# Side-chain replacements in a minibinder against a Streptomyces anti-sigma factor antagonist

The target was an anti-sigma factor antagonist from Streptomyces.

Target sequence: MTEETSWLGGTAPDWPGGRAQNCVRVSECAEPGAWVVKVEGALDMDSMDPFAQALMAAAHRMPRVVVDASGVIFADSMFLNLLLRVRPETHVVVAAPRPNLRRLLELTGVDRVLDVCETVSDALS

Starting binder sequence: MDEREIARELILEALESPSGNSREEIIRGFKIDIILMFLLLVSELGVEKAILVYKHFKRLLKVHATDLSKLRKLKKEFKKIFIEFMEEKR

In silico complex, binder last:
Amino acid sequence: MTEETSWLGGTAPDWPGGRAQNCVRVSECAEPGAWVVKVEGALDMDSMDPFAQALMAAAHRMPRVVVDASGVIFADSMFLNLLLRVRPETHVVVAAPRPNLRRLLELTGVDRVLDVCETVSDALS
Amino acid sequence: MDEREIARELILEALESPSGNSREEIIRGFKIDIILMFLLLVSELGVEKAILVYKHFKRLLKVHATDLSKLRKLKKEFKKIFIEFMEEKR
């Protein structure tokens, strides 16, 4: 099993070029007293920058920033670190995390230091 | 007092440092990610299979700690496996 997943021992033929894997979409929407930043895709060190820039700019300007996480299929410790870094600047709410992201927030305790909501609508209330 | 609560506090402290592009920062972040993956996989695959995945990536990290290019490639394989098990195969 572990030998079959070793990419160092051979070619990795099952994956096309890695560029499509880094496709992350970020969109933003203004709401009364809040800024919604929606992010879709797999967030890693190579794809985080557009989201990070949007989040930090929003945190600087708005009293509440809602991260619509409904499209996040992968996030690692960099995503969590980013949320923790902007928390002192704005009221950060993570909305609609998929089950694995919600579990990650619970395991790390990040959900105890910032707000997590089931829907964007709940986060805007 | 509660060992689980102490462990959670230590994870939060480790998450304080920003992930950068230096080799040391990538290694530090990946160590955290391997632990988080293990914790997630226990509930999905059971502890025996989760340990195998954990040991696999821990060993590869140790072998490739001095080669930034291989570390970046290793992190991409980590992401691929996580997505296959946790998001797209369910």
């Amino acid at each position: 099993m572990t030998e079959e997943t070793s990419w160092l021992g051979g070619t990795a033929p099952d994956w096309p070029g890695g560029r499509a894997q880094n496709c992350v979409r970020v969109s933003e929407c203004a709401e009364p007293g809040a800024w919604v930043v929606k992010v879709e895709g797999a967030l890693d060190m190579d794809s985080m920058d557009p989201f990070a820039q949007a989040l930090m700019a929003a945190a600087h300007r708005m009293p509440r920033v809602v991260v619509d996480a409904s499209g996040v299929i992968f996030a690692d410790s960099m995503f969590l670190n980013l949320l923790l870094r902007v928390r002192p600047e704005t009221h950060v709410v993570v909305a609609a995390p998929r089950p694995n992201l919600r579990r990650l927030l619970e395991l790390t305790g990040v959900d105890r230091v910032l707000d997590v909501c089931e829907t964007v609508s709940d986060a805007l209330s | 007092m509660d060992e689980r609560e102490i462990a959670r506090e230590l994870i939060l402290e480790a998450l304080e440092s920003p992930s950068g592009n230096s080799r040391e920062e990538i290694i530090r972040g990946f160590k955290i990610d391997i632990i988080l993956m293990f914790l997630l996989l226990v509930s999905e695959l059971g502890v025996e299979k989760a340990i195998l995945v954990y040991k696999h990536f821990k060993r590869l990290l140790k072998v490739h700690a001095t080669d930034l290019s291989k570390l970046r490639k290793l992190k991409k394989e980590f992401k691929k496996i996580f997505i296959e098990f946790m998001e797209e195969k369910r």

All structures and binding outcomes were computed predictions, and none was measured.

## Trial 1: E24K and L52K

The E24K/L52K binder was predicted to grip the target about as tightly as the parent sequence, which was retained. Neither position, on binder helices 2 and 3 respectively, made steady target contact before or after, which probably explains why lysine was tolerated.

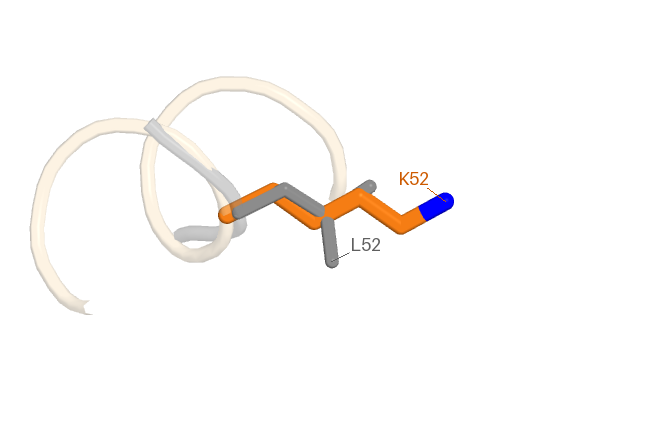
L52K, with no target residue near enough to draw; close-ups show old side chains in gray, new ones in orange and target residues in blue. The close-ups each come from a single predicted structure, whose polar contacts are dashed; only those that persist from model to model count as bonds in the text.

## Trial 2: L12F and K75R

L12F with K75R left predicted affinity essentially as it was, and neither was adopted. On binder helix 1, Leu12 had packed against target Leu84 and Val110, and the larger Phe12 also reached Gly109 and Val113. On helix 4, Arg75 kept the lysine's salt bridge to target Asp76 but lost its contact with Met45.

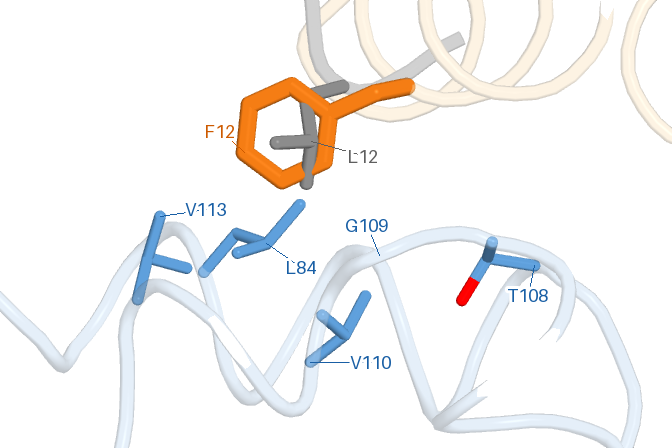
L12F beside target Leu84, Thr108, Gly109, Val110 and Val113.

## Trial 3: L15N and L39T

In the L15N/L39T variant, predicted recognition of the target was poorer, so the parent sequence stood. Leu15 on binder helix 1 had rested against target Ser77, Leu80 and Thr108 and formed a backbone hydrogen bond with Asn81. Polar Asn15 held none of these contacts, and the binder shifted. Thr39 on helix 2 still met target Leu107, making lost packing at position 15 the likelier cause.

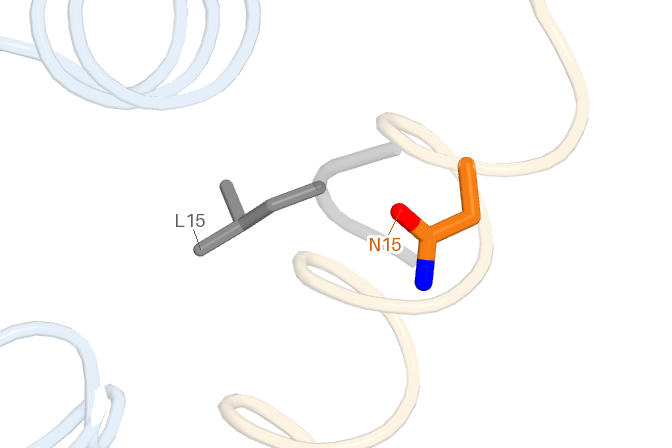
L15N, with no target residue close enough to be shown.

## Trial 4: L15I and S43E

The L15I/S43E variant was predicted to perform better against the target and became the parent sequence. Binder Ile15 kept the contacts with target Leu80, Thr108 and Asn81 but left Ser77. On helix 2, Ser43 had made no steady contact, whereas negatively charged Glu43 formed a salt bridge with target Arg103. The binder also shifted, and either replacement could have contributed.

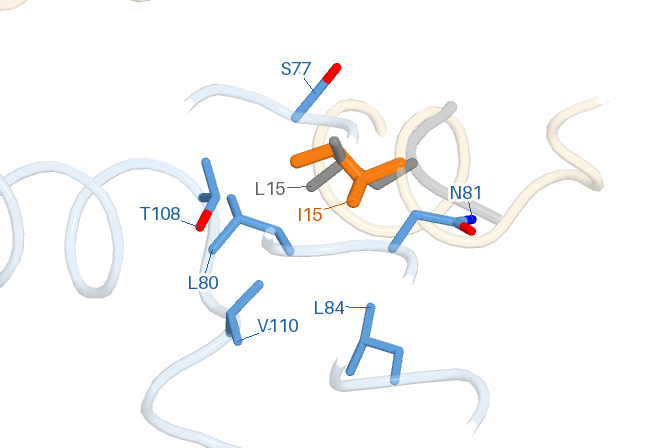
L15I among target Ser77, Leu80, Asn81, Leu84, Thr108 and Val110.

## Trial 5: L40D and E43R

L40D and E43R together were expected to lower affinity sharply and were discarded. No reliable binding arrangement emerged. Leu40 on binder helix 2 had covered target Arg103, Leu104 and Leu107. Aspartate would put a charge against those leucines, while binder Arg43 would replace attraction to target Arg103 with repulsion.

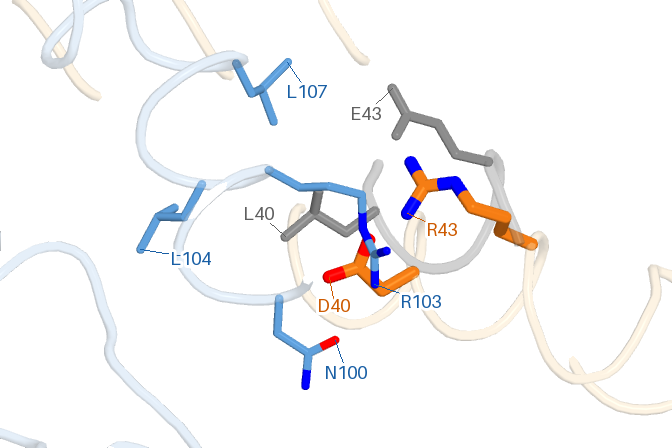
L40D and E43R with target Asn100, Arg103, Leu104 and Leu107.

## Trial 6: L12G and L36F

The L12G/L36F binder was predicted to grip far less tightly and was set aside, with its placement uncertain. Glycine removed the side chain that had met target Gly109 and Val110, and may have destabilized binder helix 1. Leu36 on helix 2 had fitted against target Leu104, Leu107 and Thr108, where a phenyl ring may have been too bulky.

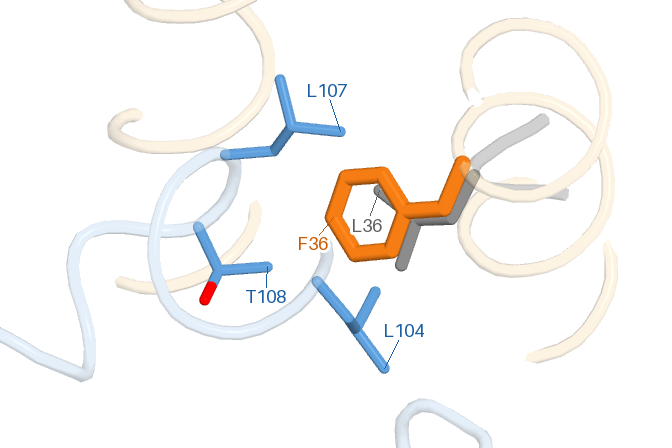
L36F next to target Leu104, Leu107 and Thr108.

## Trial 7: R8Y and K76R

R8Y with K76R weakened predicted affinity, and the parent sequence was kept. Arg8 on binder helix 1 had hydrogen-bonded to the backbone of target Glu106 and lain along Thr108, Gly109 and Arg112, whereas Tyr8 only grazed Leu107. This loss apparently outweighed a change on helix 4, where Arg76 turned a marginal contact with target Asp46 into a salt bridge.

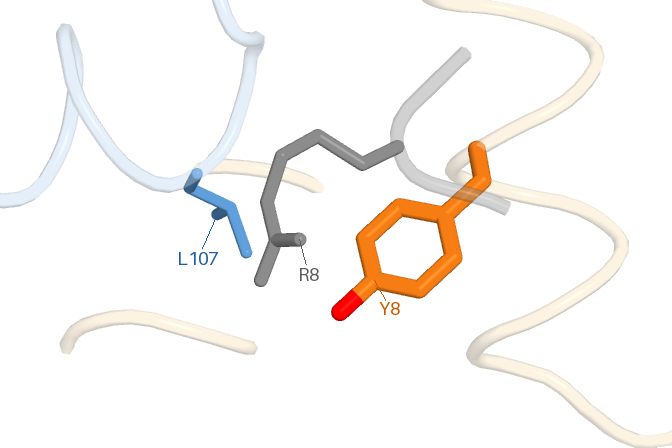
R8Y near target Leu107.

## Trial 8: I15L and R90I

With I15L and R90I, modelled recognition fell below that of the parent sequence, and both were dropped. The binder shifted, and its Leu15 touched only target Leu84, giving up Leu80, Asn81 and Thr108. The binder's terminal residue made no steady contact as arginine or isoleucine, which suggested that isoleucine's branching at position 15 suited this surface better.

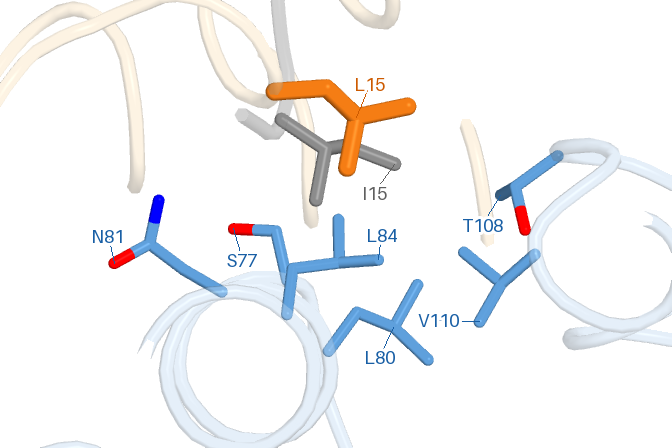
I15L with target Ser77, Leu80, Asn81, Leu84, Thr108 and Val110.

## Trial 9: L12F and K80N

The L12F/K80N variant outperformed the parent sequence in the prediction and replaced it. Binder Phe12 extended the leucine's contacts with target Gly109 and Val110 to nonpolar Leu84 and Val113. Position 80 on helix 4 made no steady contact in either form. The added packing was a plausible cause, although L12F had brought no net gain in trial 2, with a different parent and partner replacement.

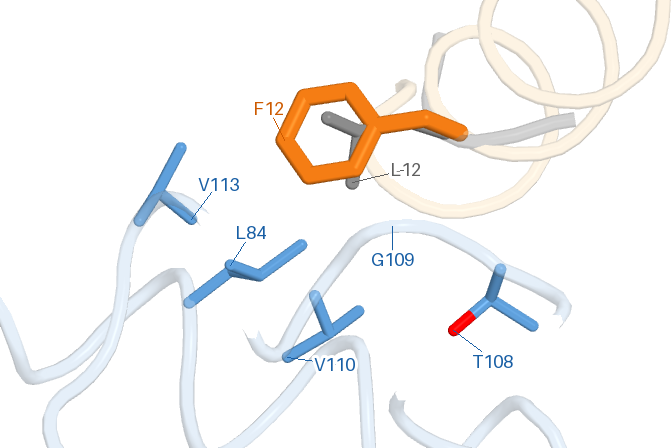
L12F and the surrounding target residues Leu84, Thr108, Gly109, Val110 and Val113.

## Trial 10: R8W and L36F

R8W and L36F were expected to reduce affinity greatly and were not kept. The complex could not be modelled with confidence. Tryptophan probably could not reproduce binder Arg8's hydrogen bond to the target Glu106 backbone, and binder Phe36 may again have crowded the site beside target Leu104.

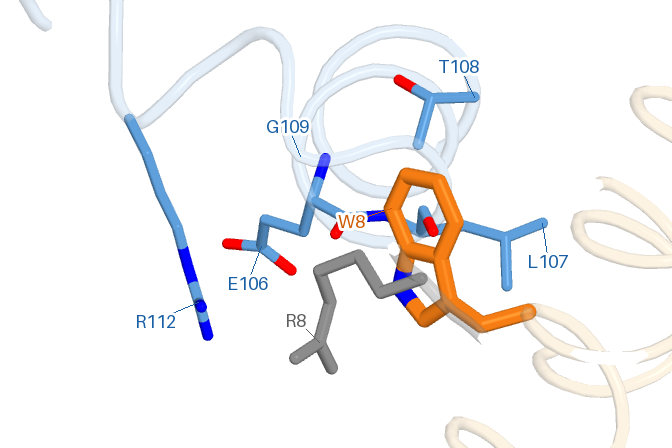
R8W laid onto the earlier complex, with target Glu106, Leu107, Thr108, Gly109 and Arg112.

## Trial 11: I15V and L40Y

The I15V/L40Y binder was predicted to hold the target about as tightly, leaving the parent sequence in place. Smaller Val15 kept target Leu80 and the Asn81 hydrogen bond but lost Thr108. Binder Tyr40 stayed on target Arg103 and exchanged Leu104 and Leu107 for Asn100. New contacts from binder Phe12 to target Thr108, and from binder Glu16 and Ser19 to target Asn81, may have compensated.

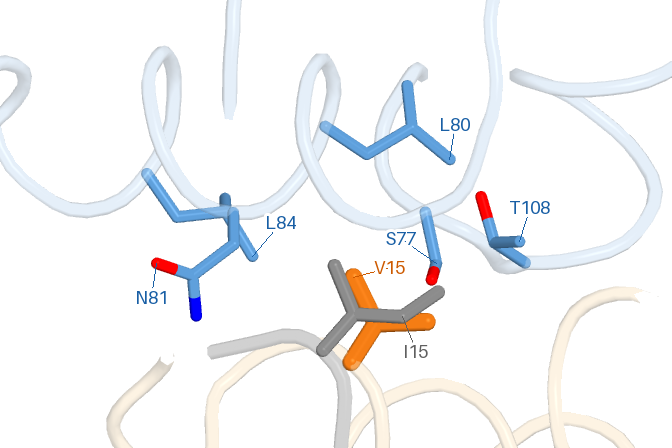
I15V beside target Ser77, Leu80, Asn81, Leu84 and Thr108.

## Trial 12: I26V and L36F

I26V with L36F markedly weakened predicted affinity and was rejected. Val26 on binder helix 2 preserved the isoleucine's contact with target Met45. Binder Phe36 kept target Leu104 and Thr108, lost Leu107 and reached Ser77 and Leu80. These contacts alone did not explain the drop, but every variant carrying L36F had fared much worse, implicating the ring's bulk.

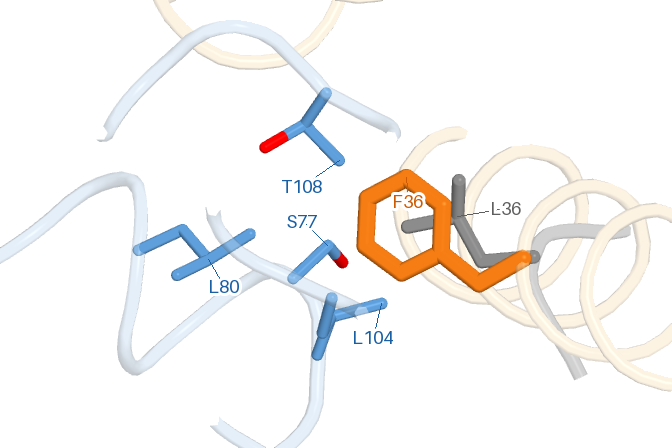
L36F among target Ser77, Leu80, Leu104 and Thr108.

## Trial 13: D33T and E43S

In the D33T/E43S variant, predicted recognition was far poorer, and the parent sequence remained. No dependable complex was obtained. Asp33 on binder helix 2 had hydrogen-bonded to the side chain and backbone of target Ser77, despite the like charge of nearby Asp76. Threonine probably could not replicate those bonds, and binder Ser43 could not form the salt bridge to target Arg103.

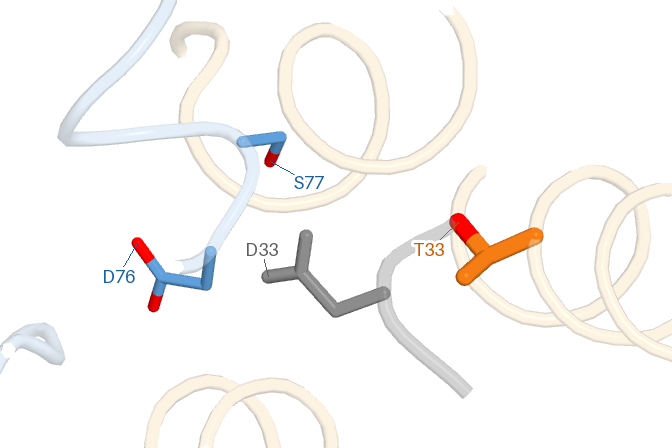
D33T laid onto the earlier complex, with target Asp76 and Ser77.

## Trial 14: I15L and I26S

The I15L/I26S variant was computed to perform much worse against the target and was not carried forward. Binder Leu15 kept target Leu80 and the Asn81 hydrogen bond but traded Thr108 for Ser77. Small, polar Ser26 lost target Met45. That lost nonpolar contact may have compounded a poorer leucine fit.

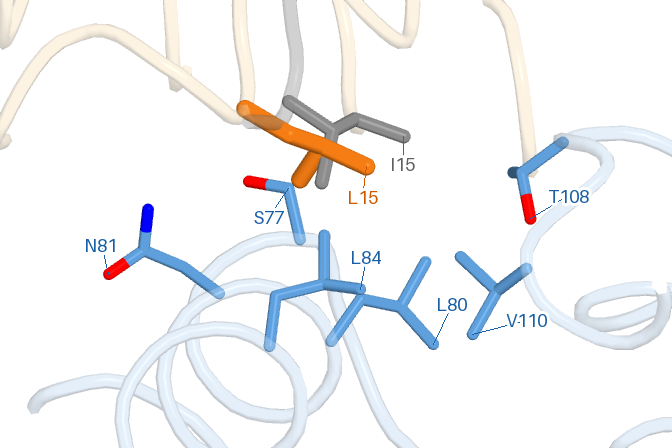
I15L alongside target Ser77, Leu80, Asn81, Leu84, Thr108 and Val110.

## Trial 15: P18L and K75R

P18L and K75R were expected to raise affinity, and this variant became the parent sequence. In the loop after binder helix 1, Pro18 had made no steady contact, whereas Leu18 formed backbone hydrogen bonds with target Asn81 and Arg85. Removing proline frees a backbone NH and relaxes the chain, which may have helped. Binder Arg75 kept the salt bridge to target Asp76 and added packing against Met45. The binder also shifted, and neither replacement could be credited alone.

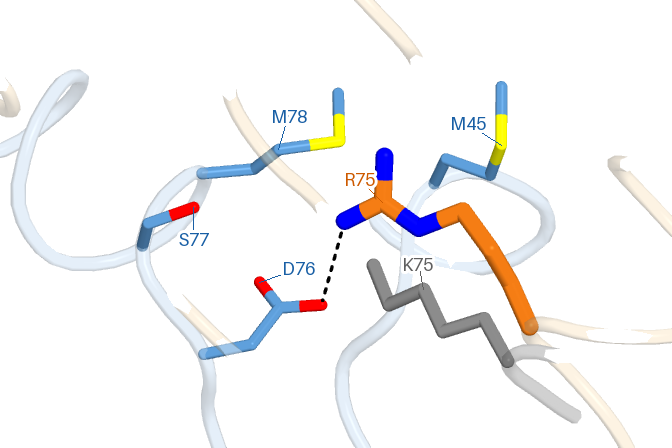
K75R with target Met45, Asp76, Ser77 and Met78.

## Trial 16: E3G and L36T

The E3G/L36T binder had about the same predicted grip as the parent sequence, which was retained. Position 3 on binder helix 1 made no steady contact in either form. Leu36 had packed against target Leu104 and Thr108, while Thr36 only brushed these and Leu107. The site thus seemed to tolerate a smaller side chain better than a larger one.

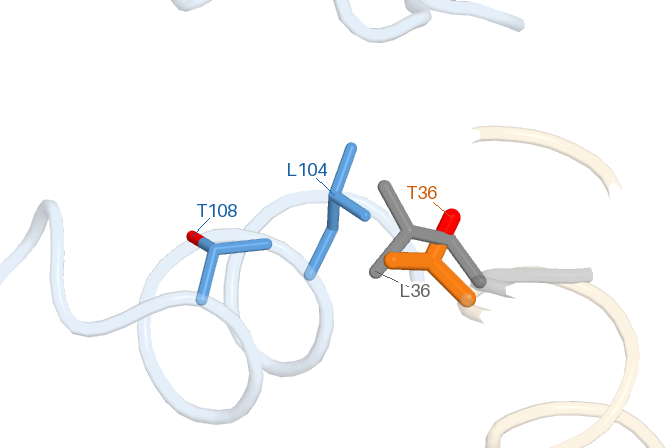
L36T next to target Leu104 and Thr108.

## Trial 17: I26H and L52K

I26H with L52K left predicted affinity roughly unchanged, and neither was adopted. Binder His26 maintained the contact with target Met45 and added Met78, suggesting that its ring could substitute for isoleucine. Binder position 52 again made no steady contact.

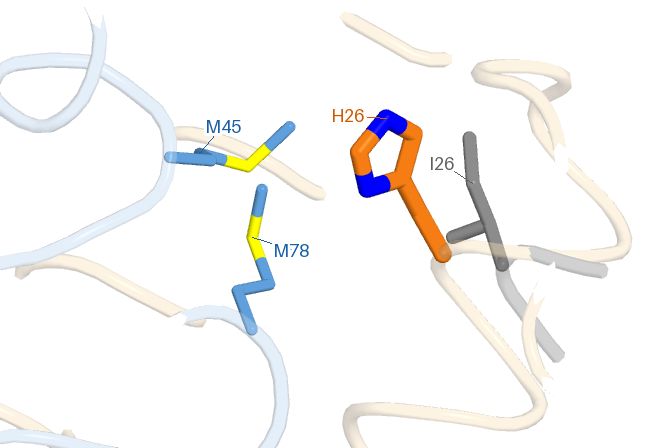
I26H beside target Met45 and Met78.

## Final design

The best design came from trial 15 and carried L12F, L15I, P18L, S43E, K75R and K80N. It was predicted to bind far better than the starting binder, with a confidently modelled interface.

Final sequence: MDEREIARELIFEAIESLSGNSREEIIRGFKIDIILMFLLLVEELGVEKAILVYKHFKRLLKVHATDLSKLRKLRKEFKNIFIEFMEEKR

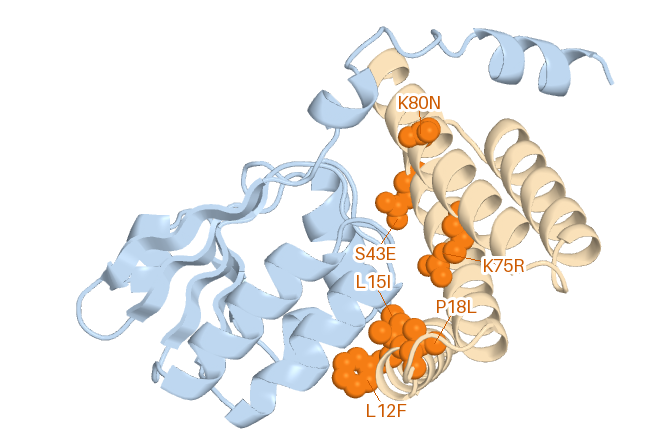
The final complex, with the target in pale blue, the binder in pale orange and side chains that differ from the start as orange spheres.

## What the target wants from a binder

The predictions favored nonpolar side chains on binder helix 1, with phenylalanine at 12 and a β-branched isoleucine or valine at 15, covering the target surface around Leu80, Leu84 and Val110. They also favored arginine at 8, beside the target Glu106 backbone, and leucine over proline at 18, near target Asn81 and Arg85.

On helix 2, they favored isoleucine or histidine at 26 against target Met45, aspartate at 33 for target Ser77, leucine or threonine at 36, leucine or tyrosine at 40, and glutamate at 43 opposite target Arg103. On helix 4, basic residues at 72, 75, 76 and 79 matched target Asp44, Asp46 and Asp76, while Phe78, Phe82 and Ile83 enclosed target Phe74.

Because replacements came in pairs, individual effects remained inferences. The predictions most consistently disfavored phenylalanine at binder position 36. They also argued against aromatic residues at 8, glycine at 12, asparagine or leucine at 15, serine at 26, threonine at 33, aspartate at 40 and loss of the acidic side chain at 43.